A tryptophan sits midway along the strand where this minibinder meets its target, a ModE family transcriptional regulator from Piscirickettsiaceae. Beside that strand, the target's helices present a largely hydrophobic surface edged with charges. Every structure and every change in binding described here is computed, not measured.

Target sequence: MTSIAHITSDTKQTPSSKLPGEAYSERIRARFWLSDDSGSYVGIGRITLLEEIQKTGSINQAAKAMNMSYKKAWKLVDEMNQLLNQPLVIKAQGGKSGGGTILTQEGLWVLEQFRAIEQRLQKFLQHESCQFAQELNSLK

Starting binder, 76 residues: MKIIKVGNLTIYAGDEEAKYKSDEKLIEYGKRVYDFIKEELKEDMSDAFDPERINAFIVLEDVSEEEFEKIDKLYN

In silico complex, binder last:
């Protein structure tokens, strides 16, 4: 350890040189999800499935992209549709090859809101990790 | 590793963090993050969601990437 500084002008130079009991600048991480009384939920994994369906227009392709079975992807879609009492994903009507799977307005809204909140949460956590380290350094 | 559950919030703290901080301190910090999540969901999605349906886990410091992945798998 090259120094125990009375002044912390260069504290970011030695991230592995923390003292016992000293806070550090490691990132705080969090996950959140919404659930109902039946145990169904909406979280990051299922939101990603909605995104892949939007991008590809196909549950089969979305399942492939997420390395899950087609049967599992349909089960998750059915659970999400029931969770919010609104269909989030429906079969698109069209000609023989124009059919597929699309997000409803509600499905798109849910996807957009979760993504926006995830981004704000990430920025908040980065700020809190930095502020938390500063609080503990000032107390010492 | 220490685990603290407060309602719909679960807090994971690494051994070094838990060694030098009281449960009250860990809860205070975890609740700051949880309250942020609740406020963001309330502003953006309040018509669609009851705040009592919001769940979170928060991983504080001194938790390795390997340990984080194990925790994350519990909820995925």
């Amino acid at each position: 350890m090259t120094s125990i500084a009375h002044i912390t002008s260069d504290t970011k130079q030695t991230p592995s040189s923390k003292l016992p009991g000293e806070a550090y600048s490691e990132r705080i991480r969090a996950r959140f999800w919404l659930s109902d009384d039946s145990g169904s939920y909406v979280g990051i994994g299922r939101i990603t499935l909605l995104e892949e369906i939007q991008k590809t227009g196909s549950i089969n392709q979305a399942a492939k992209a997420m390395n899950m079975s087609y049967k599992k992807a349909w089960k998750l879609v059915d659970e999400m549709n029931q969770l919010l009492n609104q269909p989030l994903v429906i079969k698109a009507q069209g000609g023989k090859s124009g059919g597929g799977t699309i997000l409803t307005q509600e499905g798109l809204w849910v996807l957009e809101q979760f993504r926006a909140i995830e981004q704000r949460l990430q920025k908040f956590l980065q700020h809190e990790s930095c502020q938390f380290a500063q609080e503990l350094n000032s107390l010492k | 590793m220490k685990i603290i559950k407060v309602g719909n919030l679960t807090i994971y703290a690494g051994d070094e963090e838990a060694k030098y901080k009281s449960d009250e301190k860990l809860i205070e910090y975890g609740k700051r993050v949880y309250d942020f999540i609740k406020e963001e969901l309330k502003e953006d999605m309040s018509d669609a969601f009851d705040p009592e349906r919001i769940n979170a886990f928060i991983v504080l410091e001194d938790v390795s990437e390997e340990e984080f992945e194990k925790i994350d798998k519990l909820y995925n």

The tryptophan is target W33. The binder's third strand pairs with the strand that carries it, while the binder's second helix lies against target I117, L121 and F124. Each mutant is built on, and compared with, the best design so far, called the reference.

## Mutant 1: F36L

When you put F36L into the binder, predicted affinity for the target falls. In the second helix, F36 rests against target R120, L121 and F124, whereas leucine reaches only F124. Binder E61 also loses touch with target F132. The broad ring probably covers this patch better, and the starting design remains the reference.

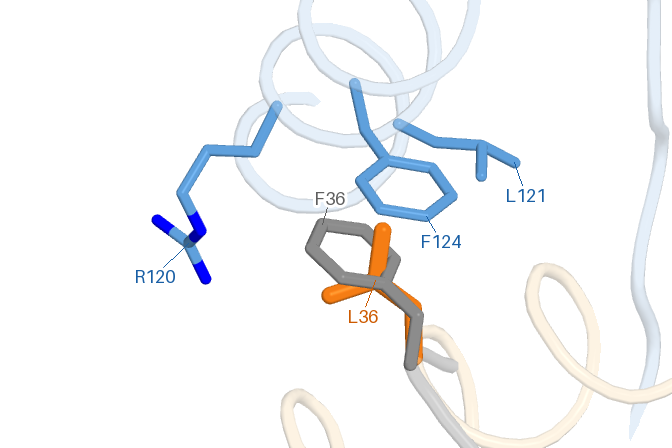
F36L beside target R120, L121 and F124, with the old side chain gray, the new one orange and the target residues blue. Each close-up shows one of several predicted models, with close polar atoms joined by dashes; some don't hold up in repeat predictions, and the text doesn't count them.

## Mutant 2: I54L

The I54L mutant has higher predicted affinity than the reference. In the loop before the third strand, isoleucine touches target L34, and leucine adds target F32. Moving the branch away from the backbone may improve the fit. Farther off, binder E16 and E17 gain salt bridges to target K140 and R27. I54L is carried forward.

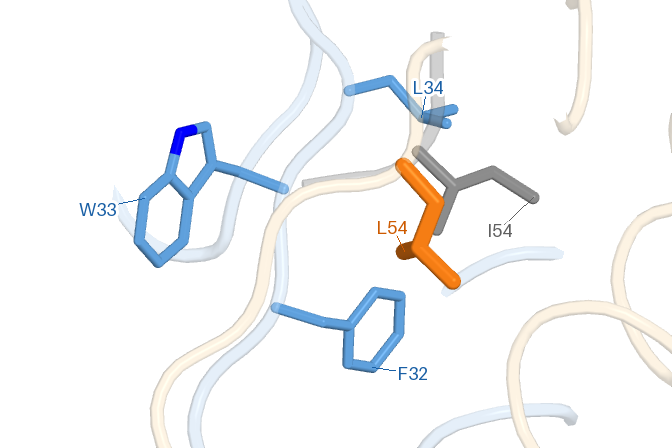
I54L with target F32, W33 and L34.

## Mutant 3: R53L

Applied to this binder, R53L is predicted to benefit binding. This loop position keeps its backbone hydrogen bond to target S35 and its packing against S35 and D36, but gives up a salt bridge to target D37. Binder K21 newly touches target L136. These contacts do not readily explain the gain. R53L joins the reference.

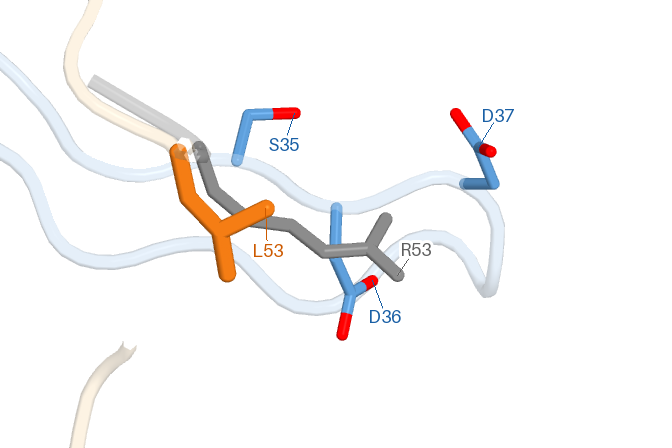
R53L with target S35, D36 and D37.

## Mutant 4: K21F

Under K21F, the modelled interface becomes neither stronger nor weaker. Lysine, in the loop after the first helix, already lies against target F132 and L136. Phenylalanine extends that coverage to target E135 and L139, but the wider footprint brings no clear advantage, so the reference keeps lysine.

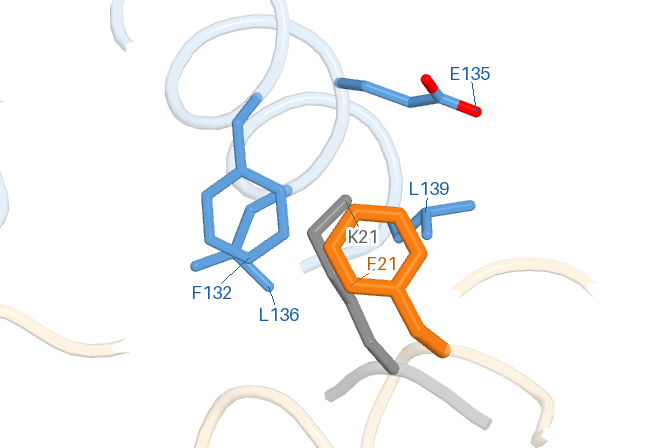
K21F with target F132, E135, L136 and L139.

## Mutant 5: K21F, L41V and E61G

When you put K21F, L41V and E61G in together, predicted affinity rises. F21 again spreads over target F132, E135, L136 and L139. In the second helix, the shorter V41 keeps target L34 and releases I117, while binder M45 gains L34.

Just past the third strand, E61 only grazes target R27, whereas G61 makes a backbone hydrogen bond with it, perhaps thanks to glycine's flexibility. Binder L53 loses its backbone bond to target S35. This comparison cannot divide the credit, and all three swaps are carried forward.

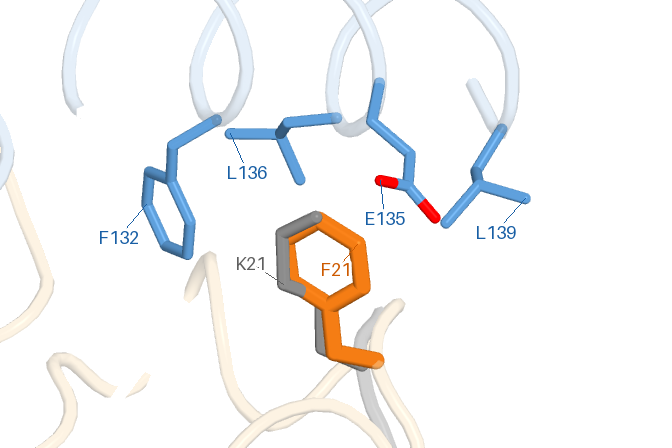
The K21F swap of this mutant, with target F132, E135, L136 and L139.

## Mutant 6: F49R, L54P and E65M

The mutant carrying F49R, L54P and E65M has far lower predicted affinity. Binder loop residue F49 nestles among target L34, S35, V42, L83, L84 and V110; arginine meets only L83, L84 and N85. P54 loses the packing against target F32, and M65, in the third helix, loses the salt bridge to target R29. A charge at a greasy pocket, a constrained backbone and a missing ion pair could each contribute. None is kept.

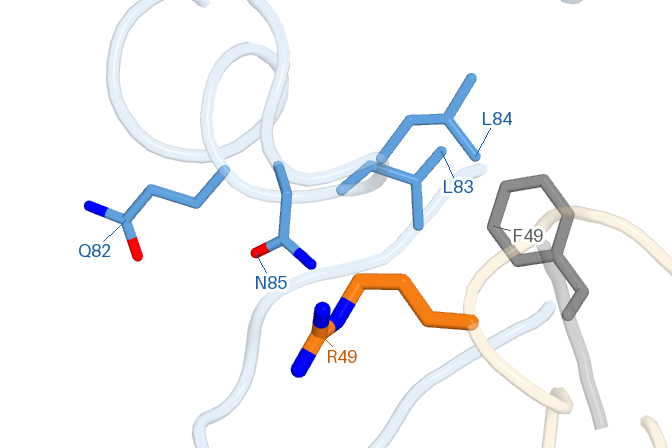
F49R with target Q82, L83, L84 and N85, the old binder laid onto the new pose.

## Mutant 7: N8Q, E17D and A48Y

Together, N8Q, E17D and A48Y are predicted to be neutral for binding. Loop position 8 has no lasting target contact either way. In the first helix, D17 preserves the salt bridge to target R27, and loop residue Y48 touches target L84 and W109 just as alanine does. Binder E16 loses its hold on target K140. The reference stands.

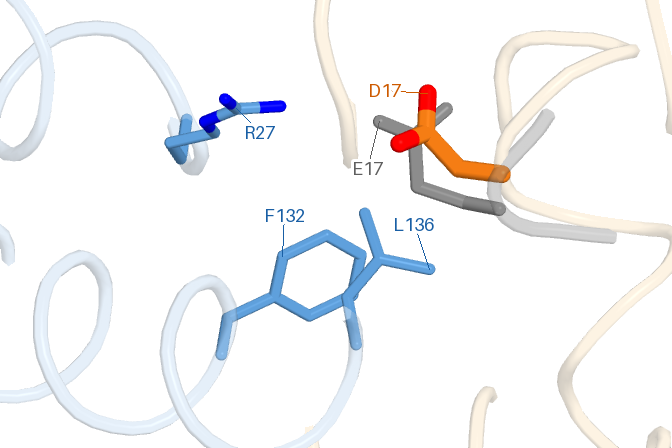
E17D with target R27, F132 and L136.

## Mutant 8: E69D

Under E69D, the interface is expected to stay about as strong. Neither acid makes steady contact with the target from this spot in the third helix, so shortening the side chain probably matters little. Binder F68 picks up target S17, but the swap is not retained.

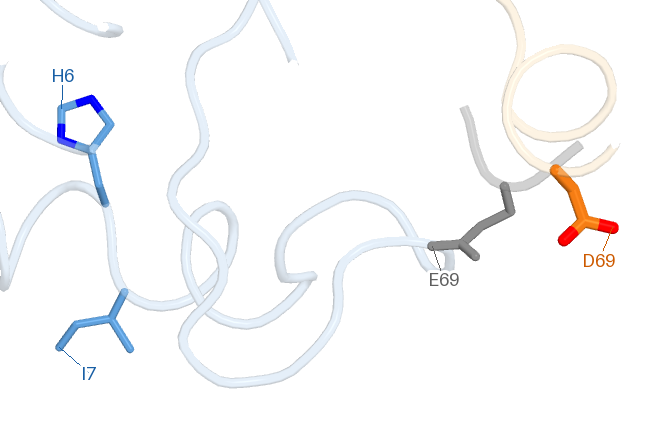
E69D with target H6 and I7.

## Mutant 9: Y29K, A48L and E69K

When you introduce Y29K, A48L and E69K, computed affinity falls. In the second helix, K29 still touches target F132 and replaces tyrosine's hydrogen bond to target E135 with a salt bridge. L48 keeps target W109 but loses L84, and K69 makes no stable contact. The backbone bond to target S35 shifts from binder D50 to L53. Losing the ring or disturbing the loop may be responsible, and all three swaps are dropped.

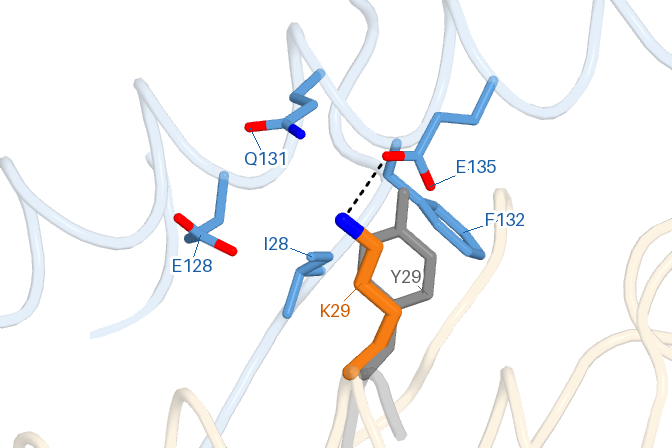
Y29K with target I28, E128, Q131, F132 and E135.

## Mutant 10: A48S

The A48S mutant is similar to the reference in predicted affinity. Serine lies against target L84 and W109 as alanine does, suggesting that this loop position tolerates a small polar group without profiting from it. Alanine stays.

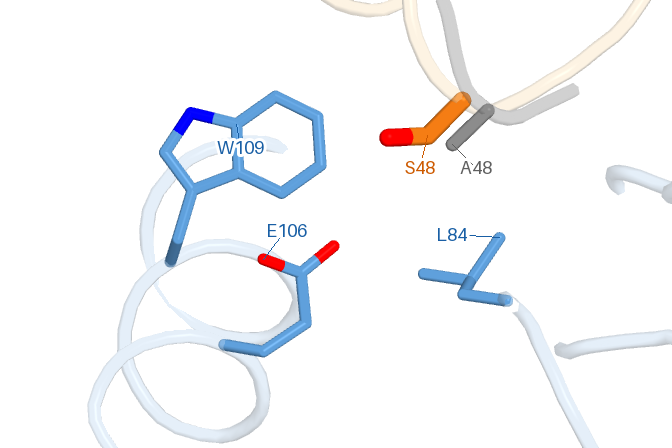
A48S with target L84, E106 and W109.

## Mutant 11: F21I, F36Y and F49V

Applied together, F21I, F36Y and F49V are predicted to harm binding. I21 keeps target F132 and L136 but no longer reaches E135 or L139. Y36 preserves the contacts with target R120, L121 and F124. V49 retains only target L34 and L84 from its pocket. An underfilled pocket is a plausible cause, though no swap is isolated here. The reference is unchanged.

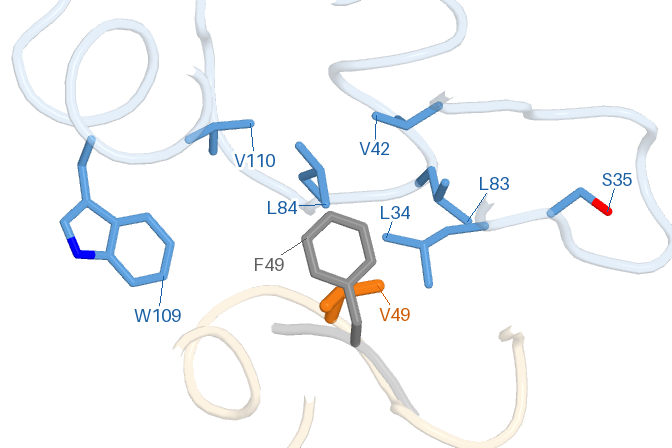
F49V with target L34, S35, V42, L83, L84, W109 and V110.

## Mutant 12: F36L, I37W and D44V

Under F36L, I37W and D44V, all in the second helix, the modelled interface becomes far weaker. L36 loses target R120, and V44 trades a salt bridge with R120 for contact with target I117. I37 sits against target F32 and L121; tryptophan also reaches F114, I117 and E118, which may reflect crowding more than fit. F36L is unfavorable alone in an earlier background, but its share here is unknown. None is kept.

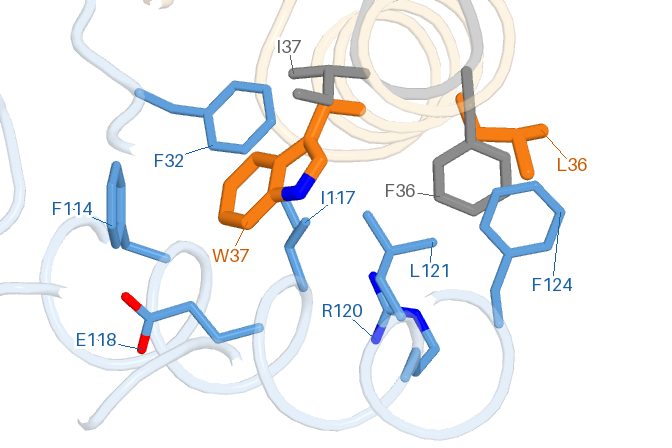
I37W and F36L with target F32, F114, I117, E118, R120, L121 and F124.

## Mutant 13: Y29H

When you put Y29H into the binder, predicted affinity holds. Like tyrosine, histidine leans on target F132 and hydrogen-bonds to target E135. Either polar ring seems able to do both jobs, and the reference keeps tyrosine.

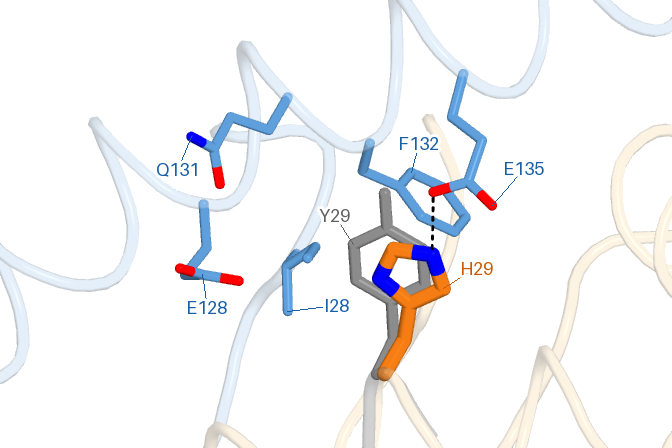
Y29H with target I28, E128, Q131, F132 and E135.

## Mutant 14: I58D

For I58D, computed affinity is close to that of the reference. Although it lies in the pairing strand, I58 only brushes target I28, R29 and A30, and aspartate likewise skims R29 and A30. Such light contact may be why a charge is tolerated. Isoleucine remains.

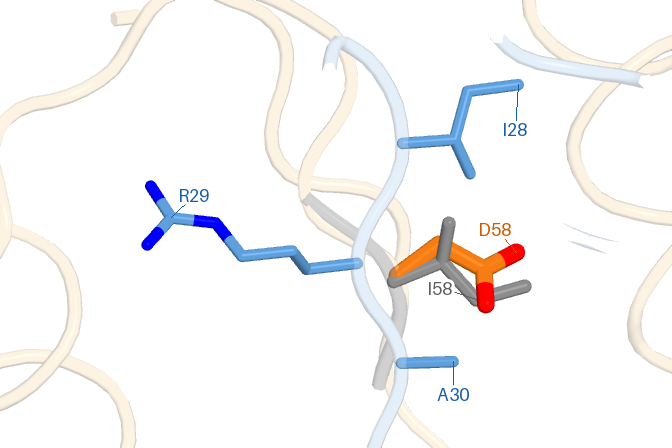
I58D with target I28, R29 and A30.

## Mutant 15: L53F

In this binder, L53F is predicted to be neutral. Leucine now touches only target S35; phenylalanine adds target D36 and D37 and restores the backbone bond to S35. However, binder D50 loses its own bond to S35, and binder F49 loses target S35 and V110. Gains and losses may cancel, and leucine stays.

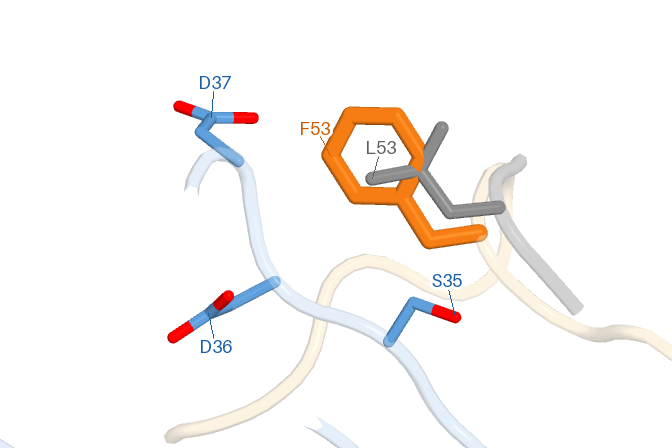
L53F with target S35, D36 and D37.

## Mutant 16: V59T

Under V59T, the predicted strength of the interface is about the same. This strand residue hydrogen-bonds to target R29 through its backbone, which the similarly shaped threonine also does. Binder I58 settles against target A30, but the swap is not adopted.

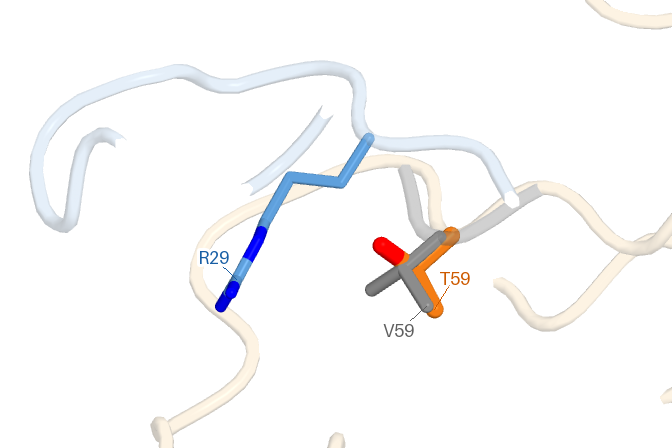
V59T with target R29.

## Mutant 17: L53Y

When you introduce L53Y, expected affinity stays level. Leucine's packing against target S35 gives way to glancing contact with target W33, S35 and D37, while binder E65 gains a hydrogen bond to target S17. A ring at position 53 appears to offer nothing over leucine, which is retained.

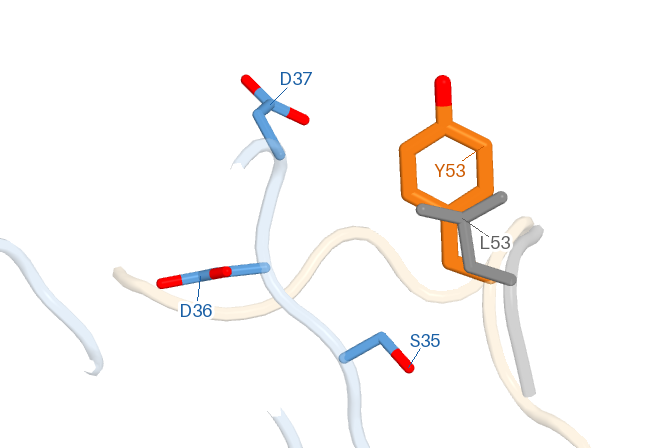
L53Y with target S35, D36 and D37.

## Mutant 18: V41L

The V41L mutant, which restores the starting residue, has lower predicted affinity. Leucine keeps target L34 and regains I117, yet binder M45 loses L34, and binder F49 and D50 lose target S35 as L53 and L54 gain contacts nearby. The larger side chain may push its neighbors into a poorer arrangement. This single swap shows that the predictions favor valine in this background, so V41 stays.

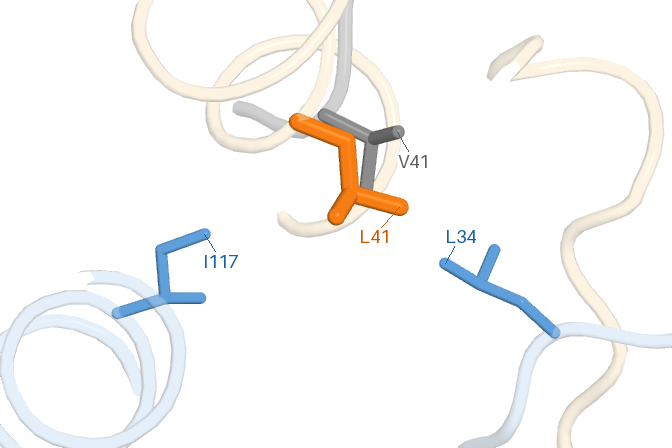
V41L with target L34 and I117.

## Mutant 19: E40F

Applied to the reference, E40F is predicted to leave binding much the same. In the second helix, glutamate lies against target I117 and R120 and forms a salt bridge with R120; phenylalanine keeps only the packing against R120. Binder E17 also loses its salt bridge to target R27. Binder D44 still pairs with R120, which may cushion the change. The swap is not kept.

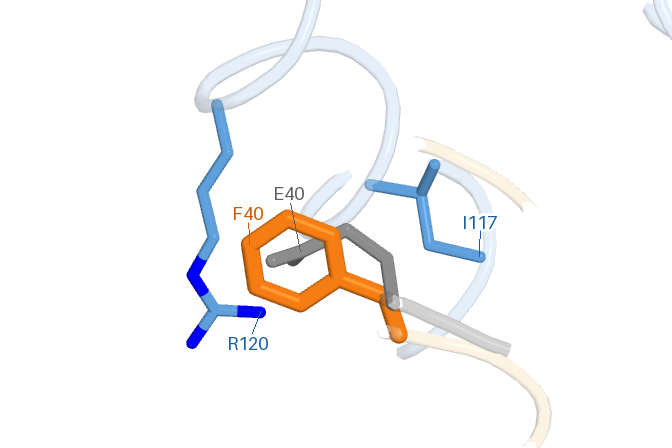
E40F with target I117 and R120.

## What this target wants

The best design overall is mutant 5, which carries K21F, L41V, R53L, I54L and E61G. It is predicted to bind far better than the start, and its interface is modelled with confidence.

Final sequence: MKIIKVGNLTIYAGDEEAKYFSDEKLIEYGKRVYDFIKEEVKEDMSDAFDPELLNAFIVLGDVSEEEFEKIDKLYN

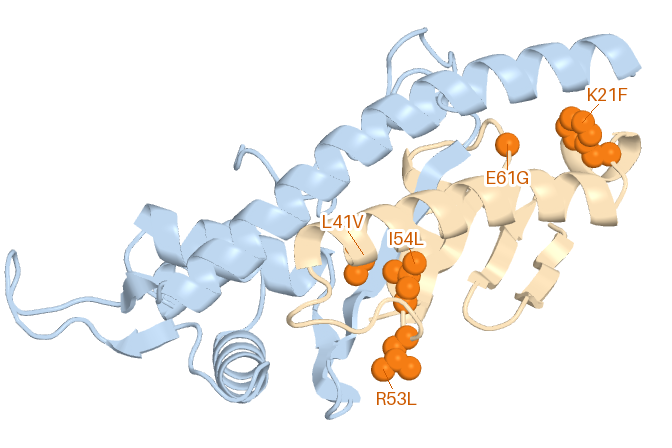
The final complex, with the target pale blue, the binder pale orange and the side chains that differ from the start as orange spheres.

The predictions favor a binder that pairs backbones with the target strand: binder N55, F57, V59 and G61 bond to target W33, R31, R29 and R27. Around the edges, binder E17, R32, D44, E65 and D72 meet opposite charges, although their individual worth is untested.

They also favor hydrophobic side chains of well-matched size. Single swaps support phenylalanine over leucine at binder position 36, valine over leucine at 41, leucine over isoleucine at 54, and leucine over arginine at 53, where aromatic rings do about as well as leucine. Combined swaps suggest, less directly, keeping F49 in its pocket, I37 against target F32 and L121, and a polar ring at 29. Binder F21 covers more of the target's last helix but gives no predicted gain alone. Binder positions 40, 48, 58, 59 and 69 tolerate the single swaps tried.

The changes to avoid, by these predictions, are leucine at 36 or 41 and, with less certainty about each, a charged or small residue at 49, proline at 54, tryptophan at 37 and loss of the acids at 44 and 65.